The target is ribosome-binding factor A from Eubacteriales.

Target sequence: MPKTLRSGRLNEEIMREVSDIVKNGMKDPRISQMTSVLRAEVTRDLSFAKVYVSVYGDEAARKDTLEALVAARGYIRSELAKRLSLRRVPALIFVMDDSIEYAIHMSKLIDDVIQDDQHEEE

Starting nanobody, numbered sequentially rather than by an antibody scheme: QVQLQESGGGLVQPGGSLRLSCAASGSIPIVNIMGWYRQTPGNQRELVATIDDLDIPDYADSLKGRFTISRENAENTVYLQMNSLKPEDTAIYYCKYSAFDEGYDEIAYWGQGTQVTVSS

Backbone model:
């Protein structure tokens, strides 16, 4: 039997199952159809799992989706427990993730640094 | 910041009962877990029970059925009802509060501990 030596495997399982629950198991109209679960990070003692979500849409859609997910934490946690057979099911923390915006920003910063290096070093 | 006030420990005979309480005050994030851990000399603290803000409990396997955790969210107080106490339940019982803040940092606070002694 494989041992879970890295929290990364459990993180991926939680990400997949929460994504499925949100996409296929929830009826709350506040949840945008353009919601994605990007990743999960579980604490080593299984107390909490941060679930990073992205909502394609405006700030109102992002806020409404987050509020709906927070309100449904108990339902989502119960469904997660059924699917993963965990001894402890972590409390869920939903985090709006803007990593696409961050990646675009970091790409611009890297470009700026390369230009500065050309002026200073070469 | 969170401050914890514990009470309810003491001396009890085997088979007896005790009820511990822990009240949390201060800036309390919506998603949080409160619970009880216990420690004997020379050992690490071990989980007894936790309960989150949705009243979903979690228990150490060996203590299921004898201990019950409950929560009063309006007062941010958790209780541990300990029944059918055995000498091996003798320990210092610590209340723990934990949460994640918006900065993605784990925050945890421990109570000062309350002694539970089970002896004939």
């Amino acid at each position: 039997m494989p041992k879970t030596l890295r929290s990364g495997r459990l993180n991926e399982e939680i990400m997949r199952e929460v994504s499925d629950i949100v996409k296929n198991g929830m009826k709350d109209p506040r949840i945008s159809q353009m919601t994605s679960v990007l990743r999960a990070e579980v604490t080593r003692d299984l107390s909490f799992a941060k679930v990073y979500v992205s909502v394609y849409g405006d700030e109102a859609a992002r806020k409404d989706t987050l509020e709906a997910l927070v309100a449904a934490r108990g339902y989502i946690r119960s469904e997660l427990a059924k699917r993963l057979s965990l001894r402890r099911v972590p409390a869920l923390i939903f985090v709006m993730d803007d990593s696409i915006e961050y990646a675009i920003h970091m790409s611009k910063l890297i470009d700026d640094v390369i230009q500065d290096d050309q002026h200073e070093e070469e | 910041q969170v401050q914890l006030q514990e009470s309810g420990g003491g001396l009890v005979q085997p088979g007896g009962s005790l009820r511990l309480s822990c009240a949390a005050s201060g800036s309390i994030p919506i998603v949080n877990i409160m619970g009880w851990y216990r420690q004997t000399p020379g050992n690490q603290r071990e989980l007894v029970a936790t309960i989150d803000d949705l009243d979903i409990p979690d228990y150490a396997d060996s203590l299921k059925g004898r201990f019950t955790i409950s929560r009063e969210n309006a007062e941010n107080t958790v209780y541990l009802q300990m029944n059918s106490l055995k000498p091996e339940d003798t320990a210092i019982y610590y209340c723990k509060y934990s949460a994640f803040d918006e900065g993605y940092d784990e925050i945890a606070y421990w109570g000062q501990g309350t002694q539970v002694t089970v002896s004939s």

All structures and outcomes here are computed predictions, and none has been tested experimentally.

## Round 1: Positions 30 and 53

The starting nanobody serves as the parent sequence and receives Ile30→Phe in CDR1 and Asp53→Phe in CDR2. Ile30 only grazes the target's Arg73, while Asp53 forms a salt bridge with it.

The variant is predicted to bind far worse and is discarded. It cannot be placed reliably on the target, so its contacts are unknown. Losing the charge partner of Arg73 is a plausible cause, though either mutation could contribute.

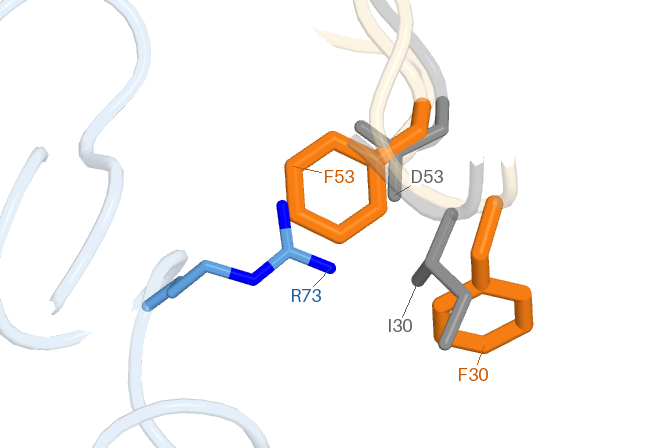
Asp53→Phe and Ile30→Phe are overlaid on the parent's pose near target Arg73, with old side chains in gray, new ones in orange and target residues in blue. In every panel, a dashed line is a polar contact in that particular model; the text goes by what most predictions agree on, which may be fewer bonds.

## Round 2: Positions 53 and 98

Asp53→Trp replaces the same partner of target Arg73, and Ser98→Tyr enlarges a CDR3 residue that lightly contacts target Phe48.

Predicted affinity is much lower, and the parent sequence stays. No dependable binding geometry emerges. Tryptophan cannot replace a carboxylate in a salt bridge, which may matter, but the added bulk at 98 is also a suspect.

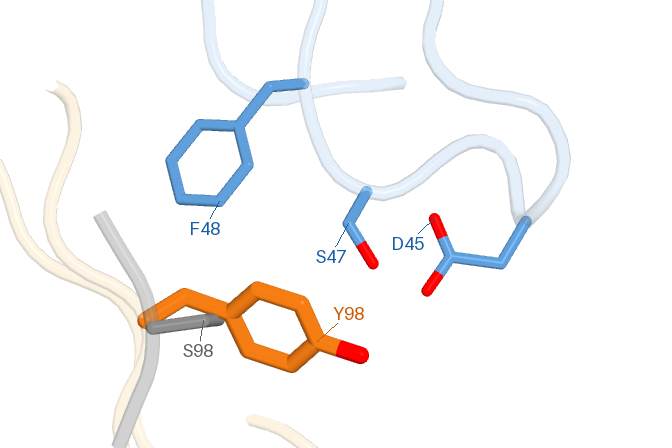
Ser98→Tyr is superimposed on the parent's pose beside target Asp45, Ser47 and Phe48.

## Round 3: Positions 54, 99 and 104

The mutations are Leu54→Tyr, Ala99→Ile and Tyr104→Met. Leu54 rests against target Arg73, and Ala99 brushes target Phe48. Tyr104, in CDR3, has a backbone hydrogen bond to the target's Lys50 and lies against its Val95.

This combination comes out far behind in the prediction and is dropped. Its placement is uncertain. Flexible methionine may cover the target's strand less well than a flat ring, but that effect is not isolated.

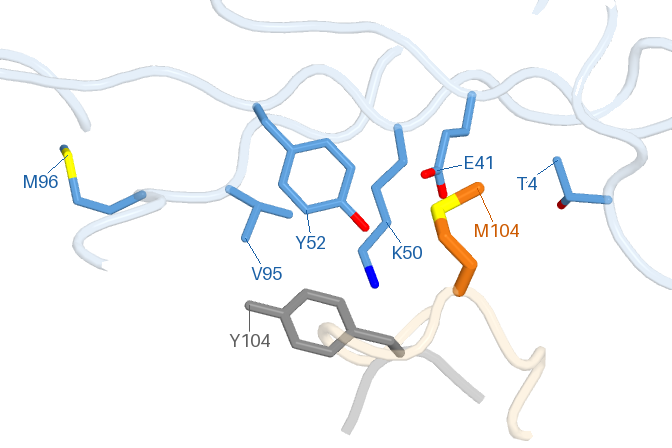
Tyr104→Met is shown with target residues including Lys50, Tyr52 and Val95.

## Round 4: Positions 54, 58, 98 and 100

Leu54→Val and Asp58→Asn in CDR2 accompany Ser98→Gly and Phe100→Ile in CDR3. Leu54 contacts target Arg73, Asp58 forms a salt bridge with target Arg88, and Ser98 skims target Phe48. Phe100 sits against the target's Phe48, Lys50 and Ile93.

The set is computed to be unfavorable and is not kept. With no trustworthy arrangement to inspect, one can only infer that giving up both a charge and some hydrophobic surface is costly.

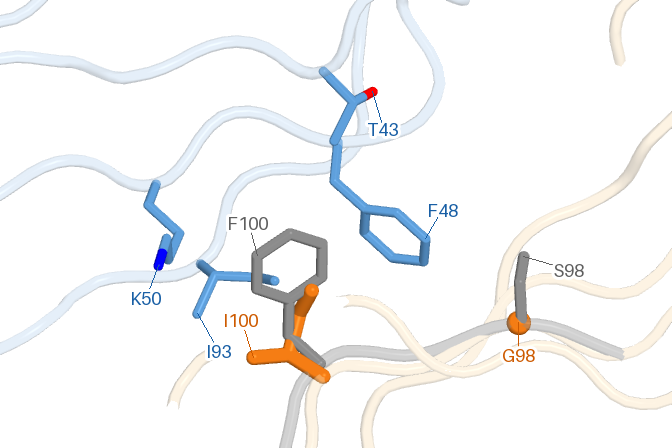
Phe100→Ile and Ser98→Gly are laid onto the parent's pose near target Phe48, Lys50 and Ile93.

## Round 5: Positions 31 and 33

Val31→Ile and Ile33→Val swap two similar side chains in CDR1. Val31 nestles among the target's Phe48, Arg73 and Ile93, and Ile33 meets its Ser47 and Phe48.

Predicted affinity is essentially unchanged, so the parent sequence stands. Ile31 keeps Arg73 and Ile93 but loses Phe48, while Val33 retains only Phe48. Both residues remain branched and hydrophobic, which probably explains why the pair is tolerated.

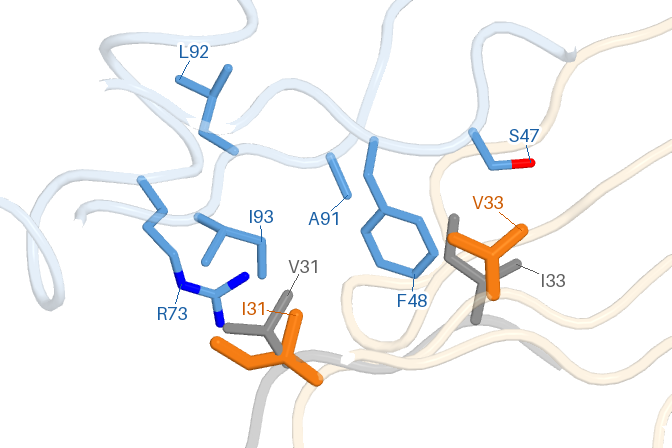
Val31→Ile and Ile33→Val appear with target Ser47, Phe48, Arg73 and Ile93.

## Round 6: Positions 33 and 99

Ile33→Leu moves the branch point of a side chain touching target Ser47 and Phe48. Ala99→Tyr adds a ring where alanine makes only marginal contact with Phe48.

Together they are predicted to weaken binding, and neither is retained. The new contacts cannot be assigned with confidence. Crowding around Phe48 is one possible explanation.

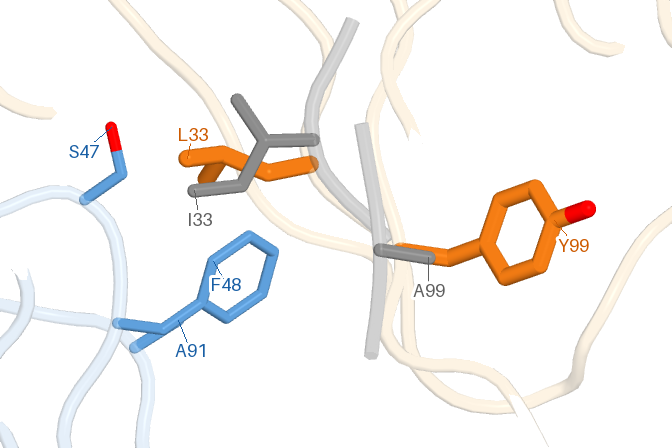
Ile33→Leu and Ala99→Tyr are drawn beside target Ser47, Phe48 and Ala91.

## Round 7: Positions 31, 32 and 98

This round combines Val31→Leu, Asn32→Leu and Ser98→Thr. Val31 fits against target Phe48, Arg73 and Ile93, whereas Asn32 and Ser98 just reach Phe48.

The variant comes out behind in the prediction and is set aside. It has no well-defined position on the target. Leucine may fit the space around Val31 poorly, although the other mutations could equally be responsible.

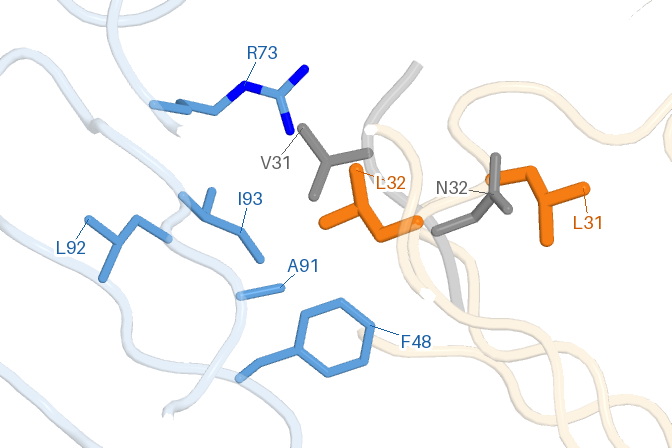
Val31→Leu and Asn32→Leu are overlaid on the parent's pose by target Phe48, Arg73 and Ile93.

## Round 8: Positions 52, 54 and 99

Asp52→Gln neutralizes the salt-bridge partner of target Arg77. With it come Leu54→Arg, at a residue leaning on target Arg73, and Ala99→Tyr, at the edge of target Phe48.

The mutations are computed to be strongly unfavorable and are dropped. The modelled complex is unreliable, but electrostatics suggests a reason: CDR2 loses a negative charge and gains a positive one while facing arginines on a target helix.

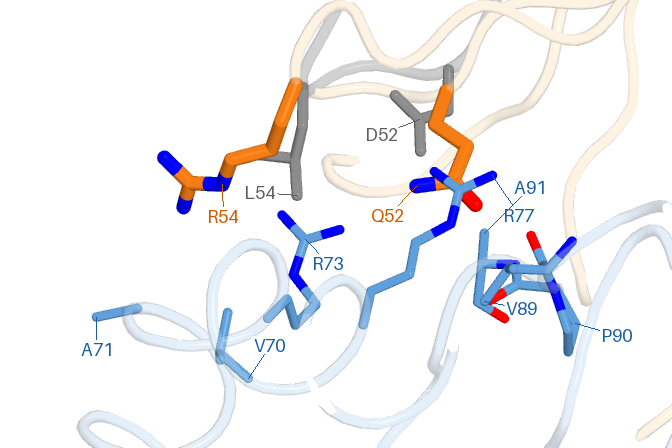
Asp52→Gln and Leu54→Arg are superimposed on the parent's pose near target Arg73 and Arg77.

## Round 9: Positions 31, 52, 53 and 100

The mutations are Val31→Gln, Asp52→Phe, Asp53→Phe and Phe100→Trp. Val31 and Phe100 both contact target Phe48 and Ile93, while Asp52 and Asp53 pair with target Arg77 and Arg73, respectively.

Predicted affinity is lower, leaving the parent sequence in place. No clear binding mode is found. Removing both acids and putting a polar group on a hydrophobic patch could each hurt.

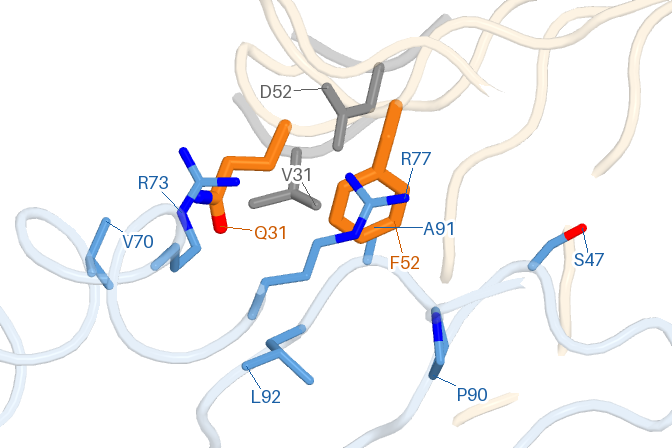
Val31→Gln and Asp52→Phe are laid onto the parent's pose with target residues including Arg73 and Arg77.

## Round 10: Positions 30 and 54

Ile30→Pro is paired with Leu54→Glu. Both old residues meet target Arg73, Ile30 faintly and Leu54 through direct packing.

The variant is predicted to bind far better and becomes the parent sequence. Glu54 still lies against Arg73, and it adds a salt bridge to target Arg77 and a hydrogen bond to the backbone of target Gly74. The binder's Tyr104 also gains contact with target Ile93.

Glutamate seems well suited here, since its methylene groups preserve packing while its carboxylate complements the basic helix. Pro30 makes no steady contact, but it could contribute by stiffening CDR1.

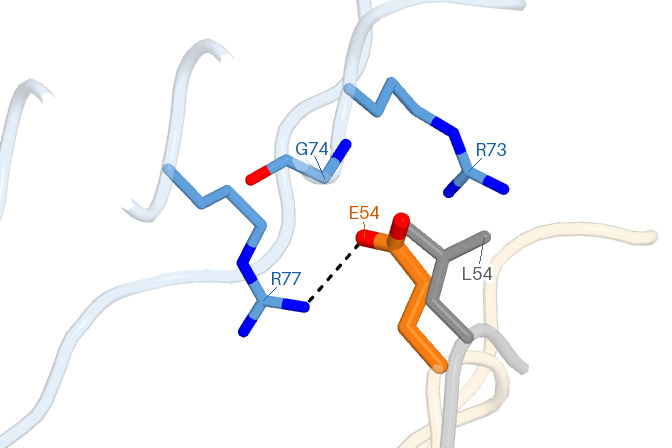
Leu54→Glu is shown with target Arg73, Gly74 and Arg77.

## Round 11: Positions 52, 98 and 106

Asp52→Glu lengthens the acid paired with target Arg77. Ser98→Met alters a glancing contact with target Phe48, and Glu106→Thr changes a CDR3 residue with no consistent target contact.

The result is predicted to bind worse and is not carried forward. Glu52 keeps the salt bridge, Met98 and Thr106 contact Phe48, and Thr106 hydrogen-bonds to target Asp45. The nanobody also shifts, bringing its Tyr104 to target Glu41 and Arg44, and its Asp105 to Arg44.

In the shifted pose, binder Thr50 and Glu54 lose their hydrogen bonds to target Arg88 and Gly74, and Tyr104 leaves target Ile93. The new contacts apparently do not repay these losses.

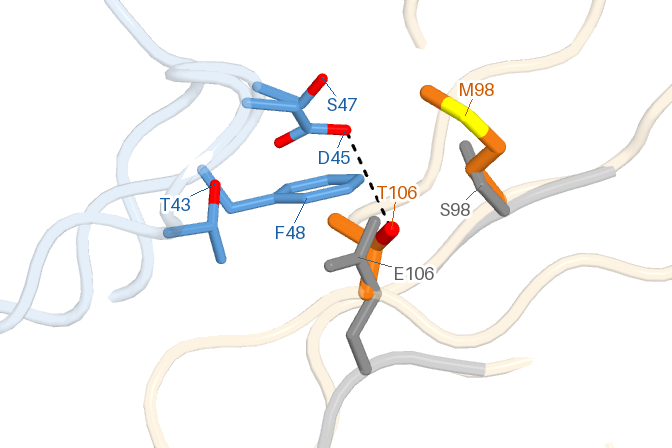
Glu106→Thr and Ser98→Met appear near target Asp45, Ser47 and Phe48, with the parent laid onto the new pose.

## Round 12: Positions 33, 98 and 105

Here Ile33→Val joins Ser98→Arg and Asp105→Arg. Ile33 contacts target Ser47 and Phe48, Ser98 scarcely reaches Phe48, and Asp105 has no stable partner on the target.

Predicted affinity is higher, and all three mutations enter the parent sequence. Arg98 forms a salt bridge with target Asp45, hydrogen-bonds to Ser47 and lies along Phe48. Val33 touches only Phe48, and Arg105 remains unengaged. Arg98 is the likeliest contributor, combining a long stem for packing with a charged tip, though it is not tested alone.

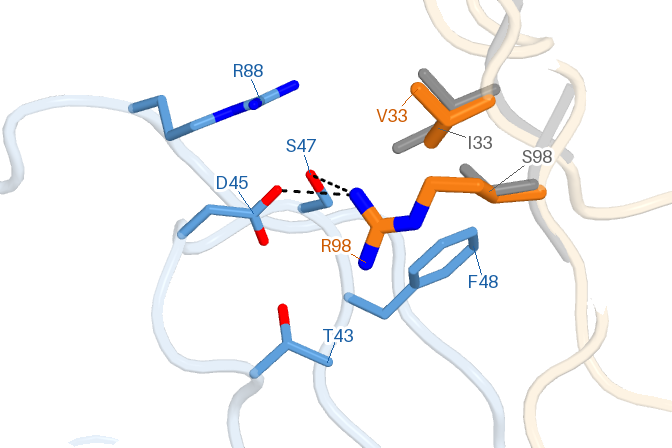
Ile33→Val and Ser98→Arg are drawn with target Asp45, Ser47, Phe48 and Arg88.

## Round 13: Positions 28, 29, 32 and 58

CDR1 receives Ile28→Leu, Pro29→Ser and Asn32→Trp, and CDR2 receives Asp58→Tyr. Ile28 and Pro29 have no lasting target contact, and Asn32 grazes target Phe48. In this parent, Asp58 forms salt bridges with target Arg87 and Arg88.

The variant comes out ahead in the prediction and takes over as the parent sequence. Tyr58 hydrogen-bonds to Arg87 and rests against Arg88, while the CDR1 residues gain no contacts. An aromatic ring against arginine may compensate for the lost charge pairing, but the contacts alone do not settle where the gain arises.

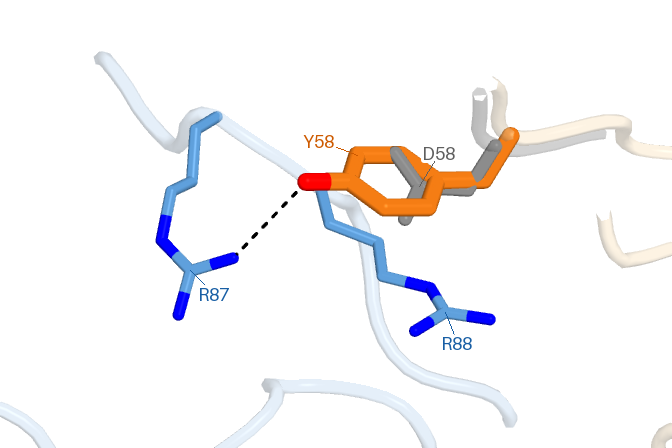
Asp58→Tyr is shown beside target Arg87 and Arg88.

## Round 14: Positions 52, 58 and 104

The mutations are Asp52→Gly, Tyr58→Arg and Tyr104→Asp. Asp52 pairs with target Arg77, Tyr58 engages target Arg87 and Arg88, and Tyr104 contacts target Lys50, Ile93 and Val95.

They are predicted to weaken binding greatly and are rejected. The binder's placement becomes doubtful. Each mutation has a plausible cost: a lost salt bridge, a positive charge beside arginines, and an acid on hydrophobic surface.

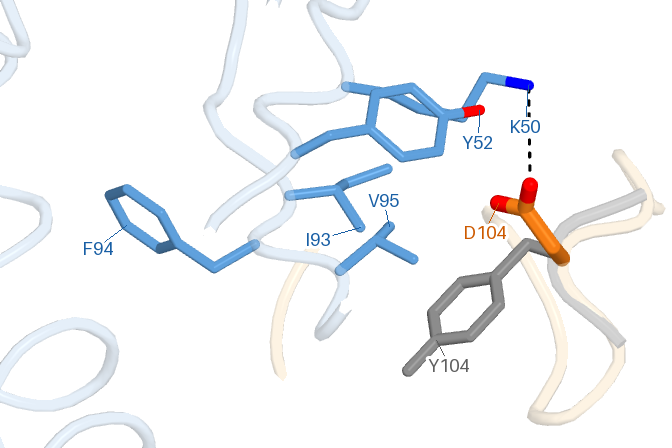
Tyr104→Asp appears with target residues including Lys50, Ile93 and Val95.

## Round 15: Positions 50, 58, 98 and 100

Thr50→Ala and Tyr58→Phe change residues that hydrogen-bond to target Arg88 and Arg87, respectively. Arg98→Gln replaces the partner of target Asp45, Ser47 and Phe48, and Phe100→Tyr modifies the ring against target Phe48, Lys50 and Ile93.

Predicted affinity is far lower, so the parent sequence is unchanged. Ala50 and Phe58 lose those hydrogen bonds, and Gln98 keeps only Phe48. Tyr100 preserves the contacts of phenylalanine. Since most packing survives, the missing polar interactions probably account for the drop.

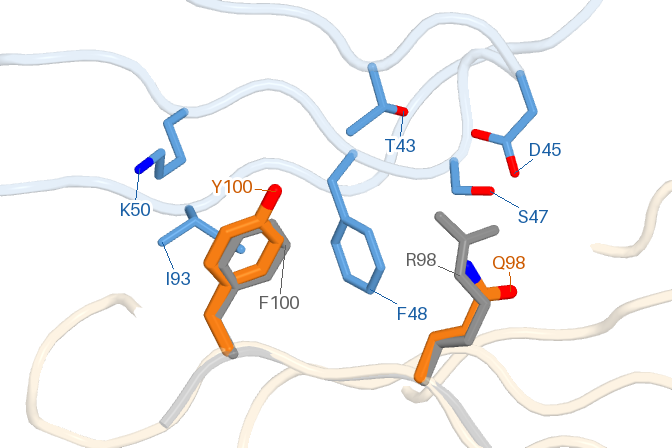
Phe100→Tyr and Arg98→Gln are drawn with target Asp45, Ser47, Phe48, Lys50 and Ile93.

## Round 16: Positions 31 and 98

Val31→Tyr enlarges the residue among target Phe48, Arg73 and Ile93. Arg98→Thr shortens the one reaching target Asp45, Ser47 and Phe48.

The pair comes out far behind in the prediction and is discarded. Tyr31 trades Phe48 for target Val70, while Thr98 keeps Phe48 but loses both polar partners. This again suggests that Arg98 matters, although the bulk at 31 may share the blame.

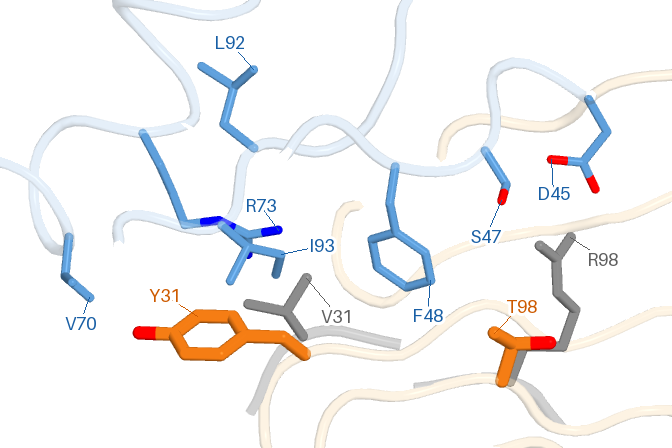
Val31→Tyr and Arg98→Thr are shown among target Asp45, Phe48, Val70, Arg73 and Ile93.

## Round 17: Positions 31, 32, 98 and 99

Trp32→Asn and Arg98→Ser restore starting residues, alongside Val31→Ile and Ala99→Tyr. All four old residues touch target Phe48, Trp32 and Ala99 only lightly. Val31 also meets target Arg73 and Ile93, and Arg98 bonds to target Asp45 and Ser47.

This variant is predicted to bind much worse and is not kept. Ile31 loses Phe48, and Asn32, Ser98 and Tyr99 merely skim it. Because Ile31 is tolerated alongside Val33 in round 5, losing Arg98 is the more likely cause, with effects at 32 and 99 unresolved.

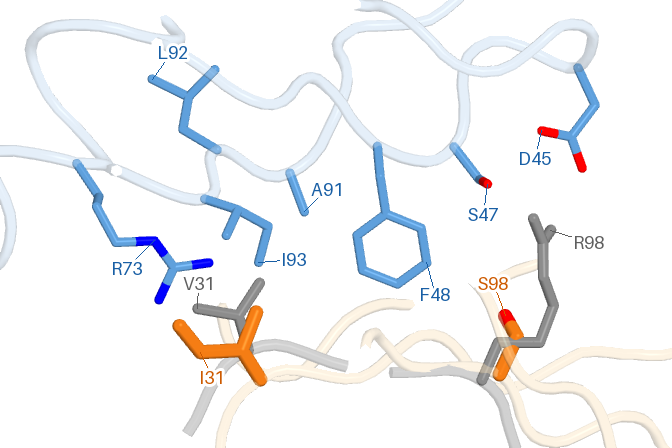
Val31→Ile and Arg98→Ser appear with target Asp45, Ser47, Phe48, Arg73 and Ile93.

## Round 18: Positions 30, 53, 100 and 104

Pro30→Gln and Asp53→Gln alter a faint contact and a salt bridge, respectively, with target Arg73. Phe100→Ile and Tyr104→Glu replace the rings that together cover target Phe48, Lys50, Ile93 and Val95.

The set is computed to be highly unfavorable and is dropped. No credible docking arrangement remains, possibly because charge pairing on the helix and packing on the strands are disturbed together.

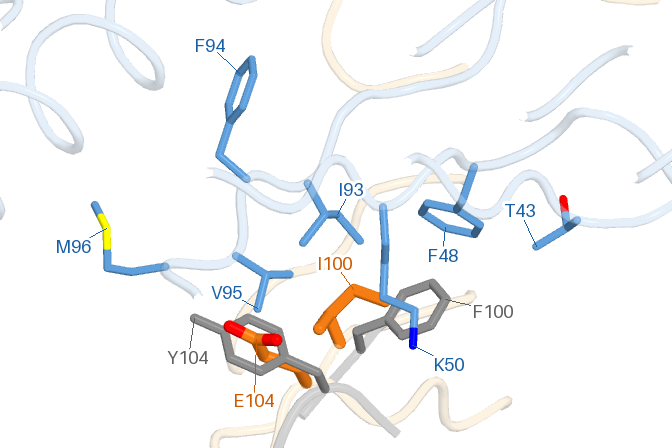
Tyr104→Glu and Phe100→Ile are overlaid on the parent's pose near target Phe48, Lys50, Ile93 and Val95.

## The resulting design

The best design is the parent sequence from round 13, which is predicted to bind far better than the starting nanobody. It carries Ile28→Leu, Pro29→Ser, Ile30→Pro, Asn32→Trp, Ile33→Val, Leu54→Glu, Asp58→Tyr, Ser98→Arg and Asp105→Arg.

Final sequence: QVQLQESGGGLVQPGGSLRLSCAASGSLSPVWVMGWYRQTPGNQRELVATIDDEDIPYYADSLKGRFTISRENAENTVYLQMNSLKPEDTAIYYCKYRAFDEGYREIAYWGQGTQVTVSS

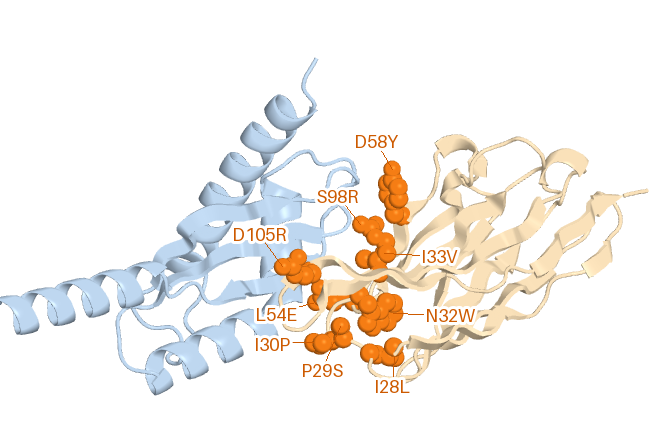
The final complex is shown with the target in pale blue, the binder in pale orange and side chains that differ from the start as orange spheres.

## What the predictions favor

Opposite the target's basic helix, the predictions favor an acidic CDR2. Binder Asp52 pairs with target Arg77, Asp53 with target Arg73, and Glu54 reaches both in the final design while hydrogen-bonding to the backbone of target Gly74. Binder Ile56 adds packing against Arg77. At the target's Arg87 and Arg88 loop, an acid appears dispensable, with the hydroxyl-bearing Thr50 and Tyr58 of the binder supplying hydrogen bonds.

On the target's strand surface, around Phe48, Ile93 and Val95, the favored binder residues are compact, branched hydrophobics at 31 and 33 and aromatics at 100 and 104. Beside that patch, arginine at binder position 98 reaches target Asp45 and Ser47, which the modelled serine, threonine, glutamine and methionine do not.

The predictions argue against removing the acids at 52 and 53, placing positive charge at 54 or 58, replacing Arg98, or giving up the rings at 100 and 104. Variants with leucine, glutamine or tyrosine at 31 also fall behind, and extra contacts may not help if they come with a shift that breaks existing ones. Every round changes several residues at once, so these preferences are inferred from combinations of mutations.